An antibody Fv against a Lactobacillus bacteriocin immunity protein

How does an antibody hold a surface that is mostly polar? On this bacteriocin immunity protein from Lactobacillus, the site ran from the end of one helix, through a short loop, and along the next helix. It offered carboxylates, amides and backbone groups, with only a little exposed hydrocarbon. Polar groups are comfortable in water, so a binder that covers them must replace the hydrogen bonds it takes away. All the structures and binding effects described here came from computation, and none from measurement.

The target sequence was: MRLKQSLKEILEKVTLKNEAEQDLVNQAIVELDKGEYEPKVQKQLRDAFNKLVLQGKISKEGLSFFEELSKPNFDVDLALSSMTWFN

The starting Fv was: VH: QVQLVQSGAEVKKPGSSVKVSCKASGYTIIYARMHWVRQAPGQGLEWMGWINTVNDKTQYNEKFKGRVTITADKSTSTAYMELSSLRSEDTAVYYCARSFGGLYYWGQGTTVTVSS VL: DIQMTQSPSSLSASVGDRVTITCKASQNIDNYLAWYQQKPGKAPKSLISSANTLQSGVPSRFSGSGSGTDFTLTISSLQPEDFATYFCQQANSFSWTFGQGTKVEIK

Residues are numbered sequentially along each chain, not by an antibody convention. Binder residues are marked heavy or light.

In the starting model, heavy R33, H35 and S99 and light W96 surrounded target E19. Farther along the helix, heavy N52 hydrogen-bonded to target N26, while heavy I30, Y31 and V54 covered the patch around target I29 and V30. Light F94 lay against the target loop. A script chose the mutations, and each mutant was compared with the baseline, the best design up to that point.

Mutant 1 combined heavy A32T and heavy R33L in CDR-H1. The alanine had only grazed target D23 and N26, whereas the arginine had formed a salt bridge with target E19, donated a hydrogen bond to the backbone of L16 and rested against Q22. Predicted affinity was far lower, and no reliable complex emerged. Leucine can supply neither the charge nor the hydrogen bond, which made the loss of arginine the likelier cause, although the threonine could have contributed.

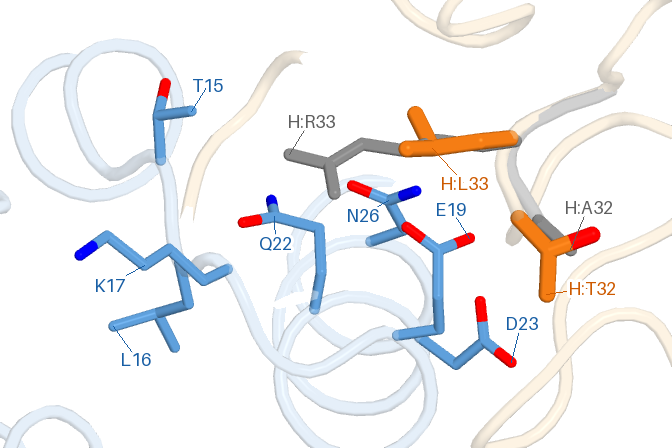
Heavy A32T and R33L near target L16, E19, Q22 and N26, with the mutant laid onto the earlier pose, old side chains in gray, new ones in orange and target residues in blue. Each close-up shows one of several predicted models, with close polar atoms joined by dashes; the text counts only contacts that most of the models share.

Mutant 2 carried heavy V54H in CDR-H2 and light T53Q in CDR-L2. The valine had sat against target N26 and I29, and the threonine had hydrogen-bonded to target K57. The pair gave a much lower predicted affinity. With no trustworthy pose, there were no new contacts to read. A larger, polar histidine may have fitted poorly beside I29, or the longer glutamine may have missed the lysine.

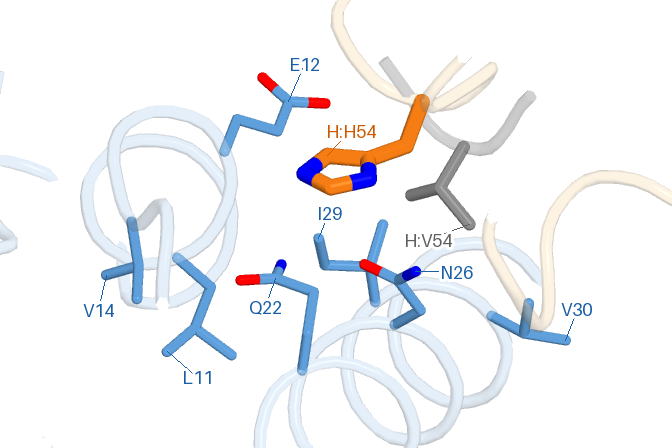
Heavy V54H near target N26, I29 and V30.

Mutant 3 made one mutation, heavy K57N, at a CDR-H2 lysine that had hydrogen-bonded to target T15. Predicted affinity was essentially unchanged, and the baseline stayed. The shorter asparagine only brushed T15, so the original bond was probably worth little. That is common for a flexible side chain that water can satisfy just as well.

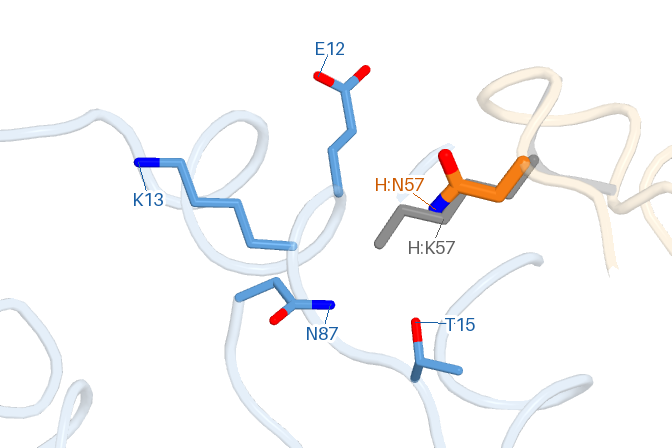
Heavy K57N near target E12, T15 and N87.

Mutant 4 altered two neighbors in CDR-H1, with heavy I29F and heavy I30T. The first isoleucine had made no lasting contact with the target, and the second had leaned on target V30. Predicted affinity was higher, and both mutations entered the baseline. Heavy F29 also stayed off the target, but heavy T30 now hydrogen-bonded through its backbone to target N26. Meanwhile light Y32 lost touch with target S59, and light N92 lost its backbone bond to target K17. The pair may have settled CDR-H1 into a better shape against the helix, though neither mutation could be credited alone.

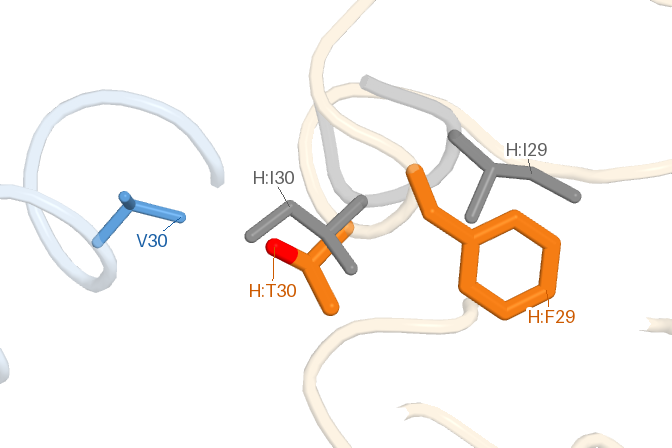
Heavy I29F and I30T with target V30.

Mutant 5 paired heavy Y31R with heavy N55G. The tyrosine had covered target Q27 and V30, and the asparagine had hydrogen-bonded to the backbone of target E12. Here predicted affinity fell a long way, and the binder could not be placed with confidence. Arginine was plausibly a poor substitute for a flat ring over valine, while glycine removed a polar side chain and may have loosened CDR-H2. Either could have been responsible.

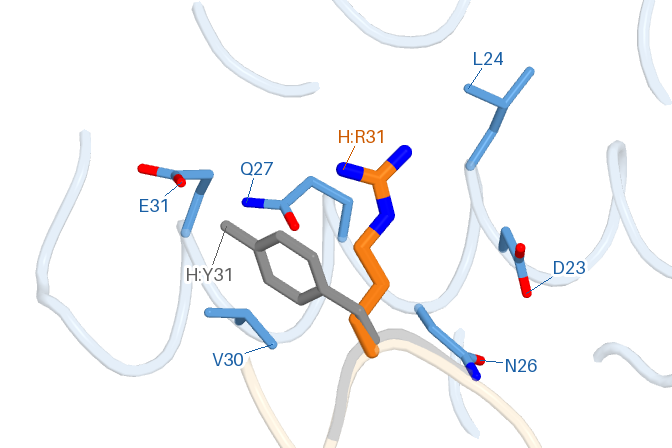
Heavy Y31R near target Q27, V30 and E31.

Mutant 6 brought together heavy V54L and light F94Q. The valine had contacted target N26 and I29, and the phenylalanine, in CDR-L3, had lain across target T15, L16 and K17. The result was a far lower predicted affinity. Leucine kept the valine's partners, but glutamine made no persistent contact. Light Y32 picked up target K17, N18 and S59, while heavy K57 lost a bond that it made in the baseline to the backbone of target E12. A polar amide may have suited light position 94 poorly, or the extra bulk of leucine may have shifted the binder.

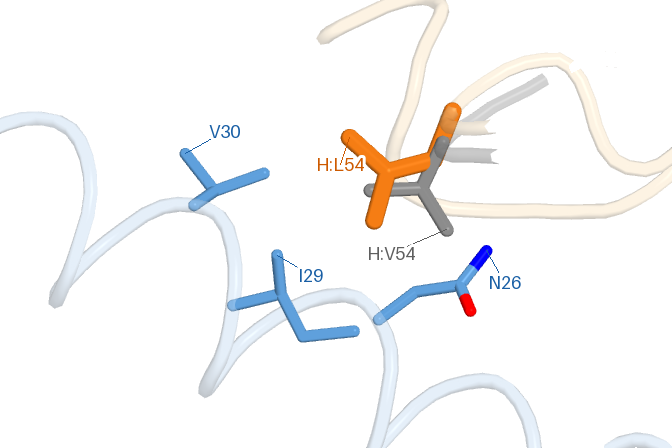
Heavy V54L near target N26, I29 and V30.

Mutant 7 consisted of heavy Y31F and light F94L. The old rings had rested on target Q27 and V30 and on the T15 to K17 loop, respectively. Predicted affinity came out lower. Heavy F31 kept V30 and made a backbone hydrogen bond to target N26, but let go of Q27. Light L94 kept T15 and K17 without L16, and heavy K57 again lost its bond to target E12. Perhaps the tyrosine hydroxyl had helped the ring sit beside polar Q27, but this mutant could not separate the two effects.

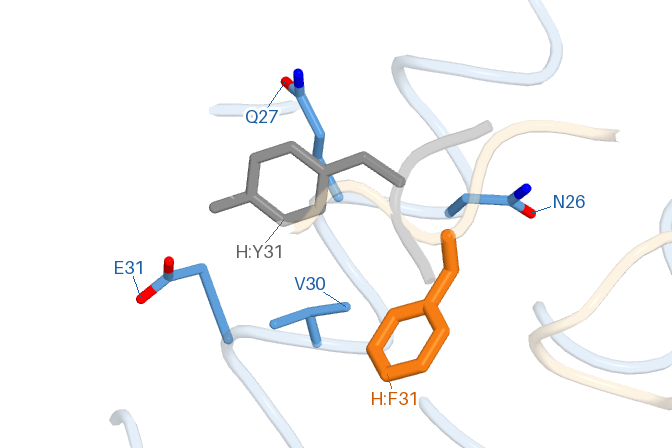
Heavy Y31F near target N26, Q27 and V30.

Mutant 8 was heavy S99G alone, in CDR-H3. The serine had nestled against target E19 and hydrogen-bonded to it. Without that small side chain, predicted affinity was much lower, and no dependable binding mode was found. A carboxylate enclosed in an interface needs donors to replace its water, and the hydroxyl was probably an important one. Glycine may also have made the loop too flexible.

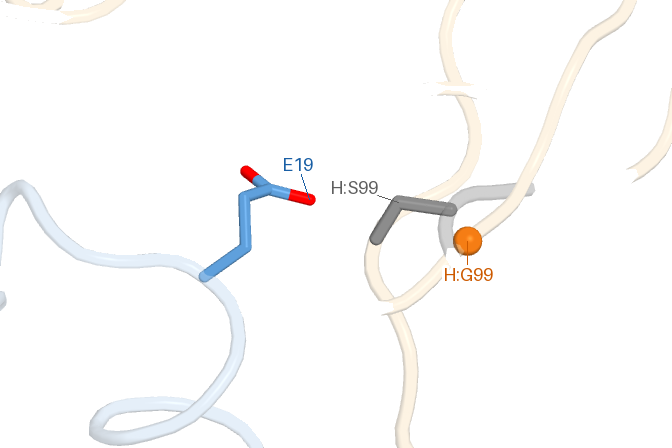
Heavy S99G with target E19.

Mutant 9, light F94Y, added a hydroxyl to the ring that had lain on target T15, L16 and K17. Predicted affinity dropped sharply. The model of the complex was too uncertain to show why. One possibility was that the tip of the ring had no room, or no partner, for a polar group. A substitution that looks conservative in a sequence need not be so at an interface.

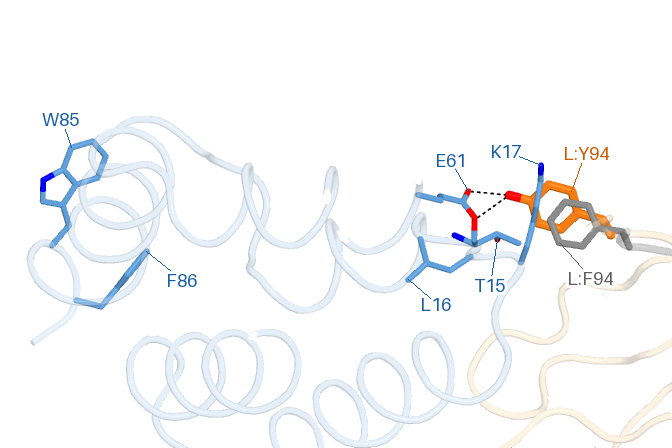
Light F94Y near target T15, L16, K17, W85 and F86.

Mutant 10 joined light N52S to light F94L. The asparagine, in CDR-L2, had no regular contact with the target, while the phenylalanine had covered the T15 to K17 loop. This combination had higher predicted affinity and became the baseline. Neither new side chain held a consistent contact, but light N92 regained its backbone bond to target K17. A smaller hydrophobic residue may have let CDR-L3 sit more comfortably against the loop. Since F94L had also been in mutant 7, suspicion for that loss shifted toward heavy Y31F, although light position 52 differed too.

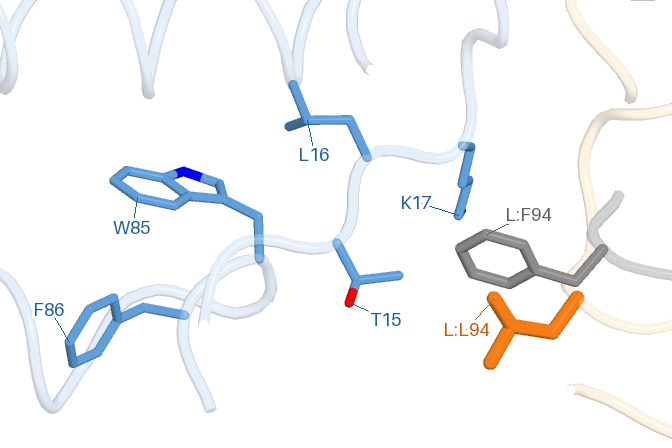
Light F94L near target T15, L16 and K17.

Mutant 11 contained heavy Y31V and heavy R33L. The tyrosine had lain on target Q27 and V30, and the arginine had engaged target L16, E19 and Q22. Far lower predicted affinity followed, and the Fv adopted a different pose. Heavy V31 met target E9 and made a backbone hydrogen bond to S6, while heavy L33 touched target G35. The move suggested that the original site was no longer attractive once both the ring and the positive charge were gone.

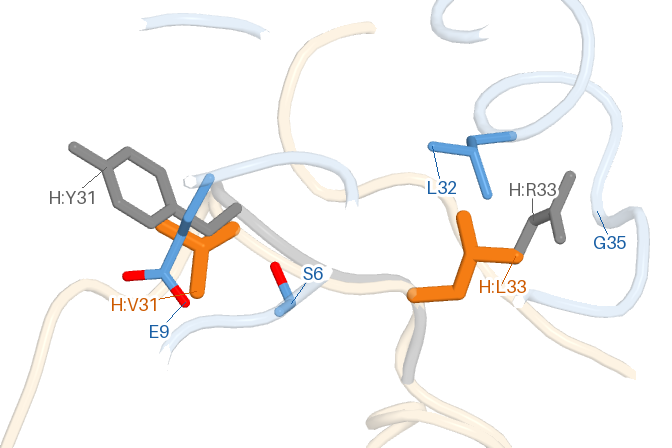
Heavy Y31V and R33L near target S6, E9 and G35, with the old binder laid onto the new pose.

Mutant 12 was the reversion light L94F, replacing a leucine that had no sustained contact with the target. With phenylalanine back, predicted affinity was lower. Yet the ring again covered target T15, L16 and K17, heavy Y31 gained a backbone bond to target N26, and light Y32 reached target S59. The added contacts did not explain the result, and the ring may have carried a cost in crowding. This mutant did isolate position 94: in this background, the predictions preferred leucine.

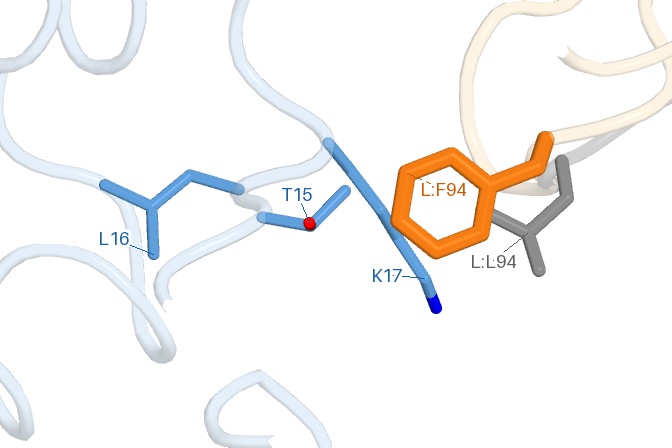
Light L94F with target T15, L16 and K17.

Mutant 13 introduced heavy Y31T and heavy V54S. Between them, the old residues had covered target N26, Q27, I29 and V30. Predicted affinity went down. Threonine merely skimmed target D23, N26, Q27 and V30, and serine scarcely reached N26 and I29. Heavy T28 picked up target V30 and light Y32 picked up target S59, while light N92 lost its bond to target K17. Two smaller, polar side chains probably left the hydrophobic part of the helix poorly covered.

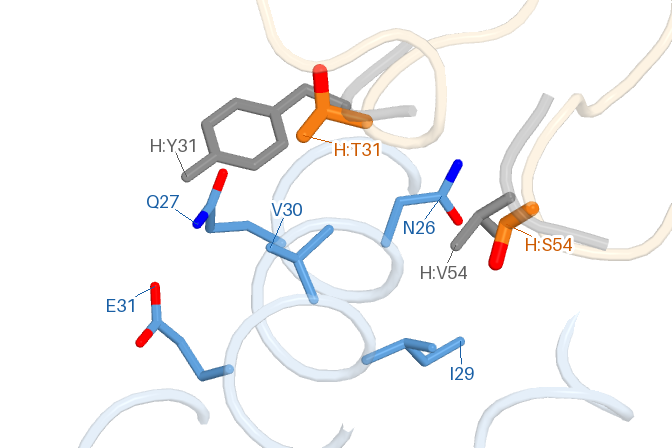
Heavy Y31T and V54S near target N26, Q27, I29 and V30.

Mutant 14 was light A91Y, at a CDR-L3 alanine that had not stayed in contact with the target. Predicted affinity rose, and the tyrosine was carried forward. It made only glancing contact with target K17, and light N92 lost its bond to that residue, but heavy R33 now lay against target E19 as well as forming the salt bridge. The benefit was therefore probably indirect, perhaps from the ring filling space within the Fv and steadying the residues around E19.

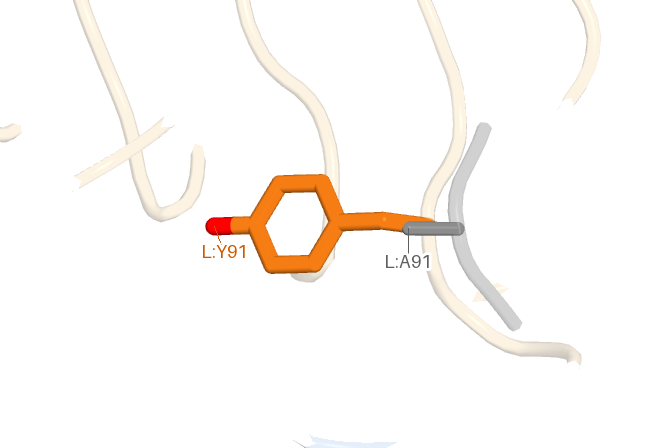
Light A91Y, with no target residue close enough to be drawn.

Mutant 15 coupled heavy R33L with heavy N52Y. The arginine had held target E19, Q22 and the backbone of L16, and the asparagine had hydrogen-bonded to target N26. Predicted affinity was far below the baseline, with no credible pose. Leucine again withdrew the charge opposite E19, and tyrosine was probably too long to reproduce the amide's bond, so two polar anchors may have gone at once.

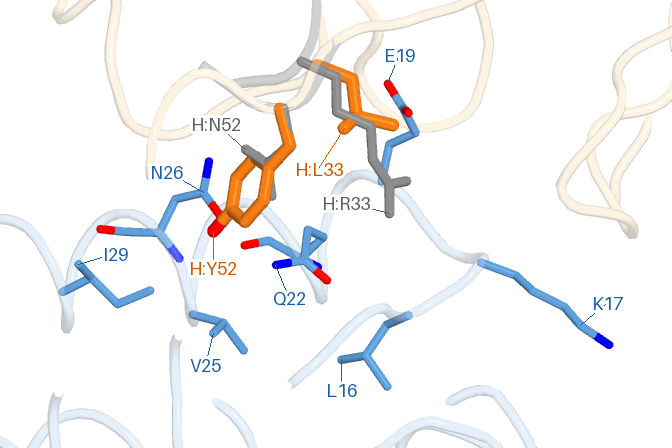
Heavy R33L and N52Y near target L16, E19, Q22 and N26, with the mutant laid onto the earlier pose.

Mutant 16 combined heavy A32R and heavy R33I. The alanine had lightly touched target D23 and N26, and the arginine had bound target E19, Q22 and the backbone of L16. The mutations left predicted affinity much lower and the placement of the Fv uncertain. An arginine one position earlier evidently did not stand in for the original, probably because neighboring side chains point in different directions. It may also have been too large for the alanine's space.

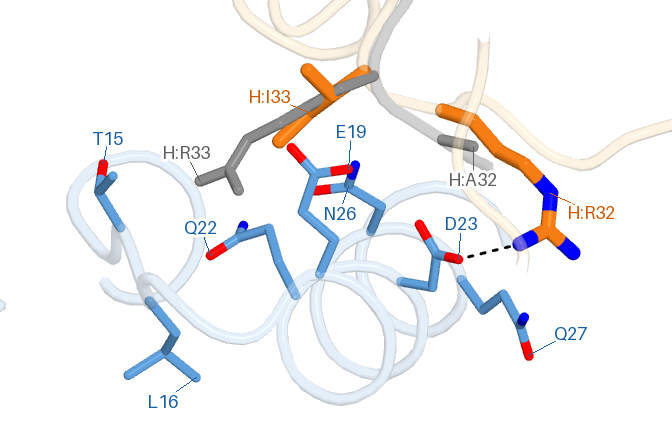
Heavy A32R and R33I near target E19, Q22, D23 and N26.

The best design overall was mutant 14, carrying heavy I29F and I30T with light N52S, A91Y and F94L. Its predicted affinity was far higher than that of the starting Fv, and its interface was modelled with confidence.

Its sequence was: VH: QVQLVQSGAEVKKPGSSVKVSCKASGYTFTYARMHWVRQAPGQGLEWMGWINTVNDKTQYNEKFKGRVTITADKSTSTAYMELSSLRSEDTAVYYCARSFGGLYYWGQGTTVTVSS VL: DIQMTQSPSSLSASVGDRVTITCKASQNIDNYLAWYQQKPGKAPKSLISSASTLQSGVPSRFSGSGSGTDFTLTISSLQPEDFATYFCQQYNSLSWTFGQGTKVEIK

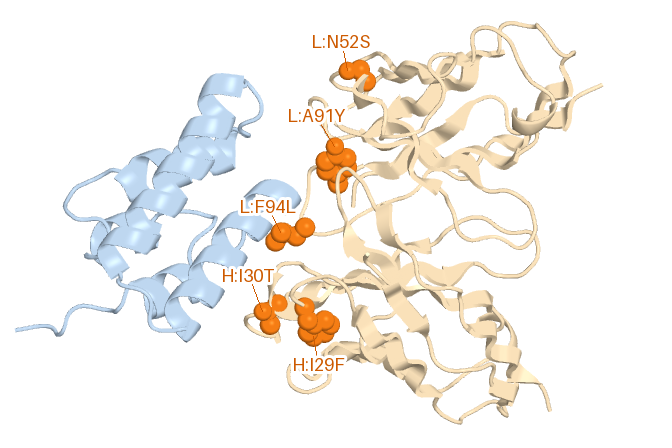
The whole final complex, with the target in pale blue, the binder in pale orange and the side chains that differ from the start as orange spheres.

So what did this target want from a binder? Above all, the predictions favored a well-furnished pocket for target E19: a positive charge from heavy R33, hydrogen bonds from heavy H35 and S99, and a wall from light W96. Removing the serine side chain alone was very costly. So was every mutant that replaced the arginine with an aliphatic residue, though each carried a second mutation.

Along the helix, they favored hydrogen bonds to target N26, from heavy N52 and the backbone of heavy T30 and Y31, supported by the heavy F29 and T30 pair. Beside these, they favored the ring of heavy Y31 over target Q27 and V30, and compact heavy V54 against target I29. No mutant that changed either residue improved, although both were only changed in combination. Heavy N55 kept its bond to the backbone of target E12, while heavy position 57 tolerated asparagine in place of lysine.

At the target loop, the predictions favored a moderate, aliphatic side chain at light position 94, where leucine touched target T15 and K17 in the final model, together with tyrosine at light position 91. They argued against tyrosine, and probably glutamine, at light position 94, against small polar residues over target I29 and V30, and most consistently against taking charge or hydrogen-bond donors away from target E19.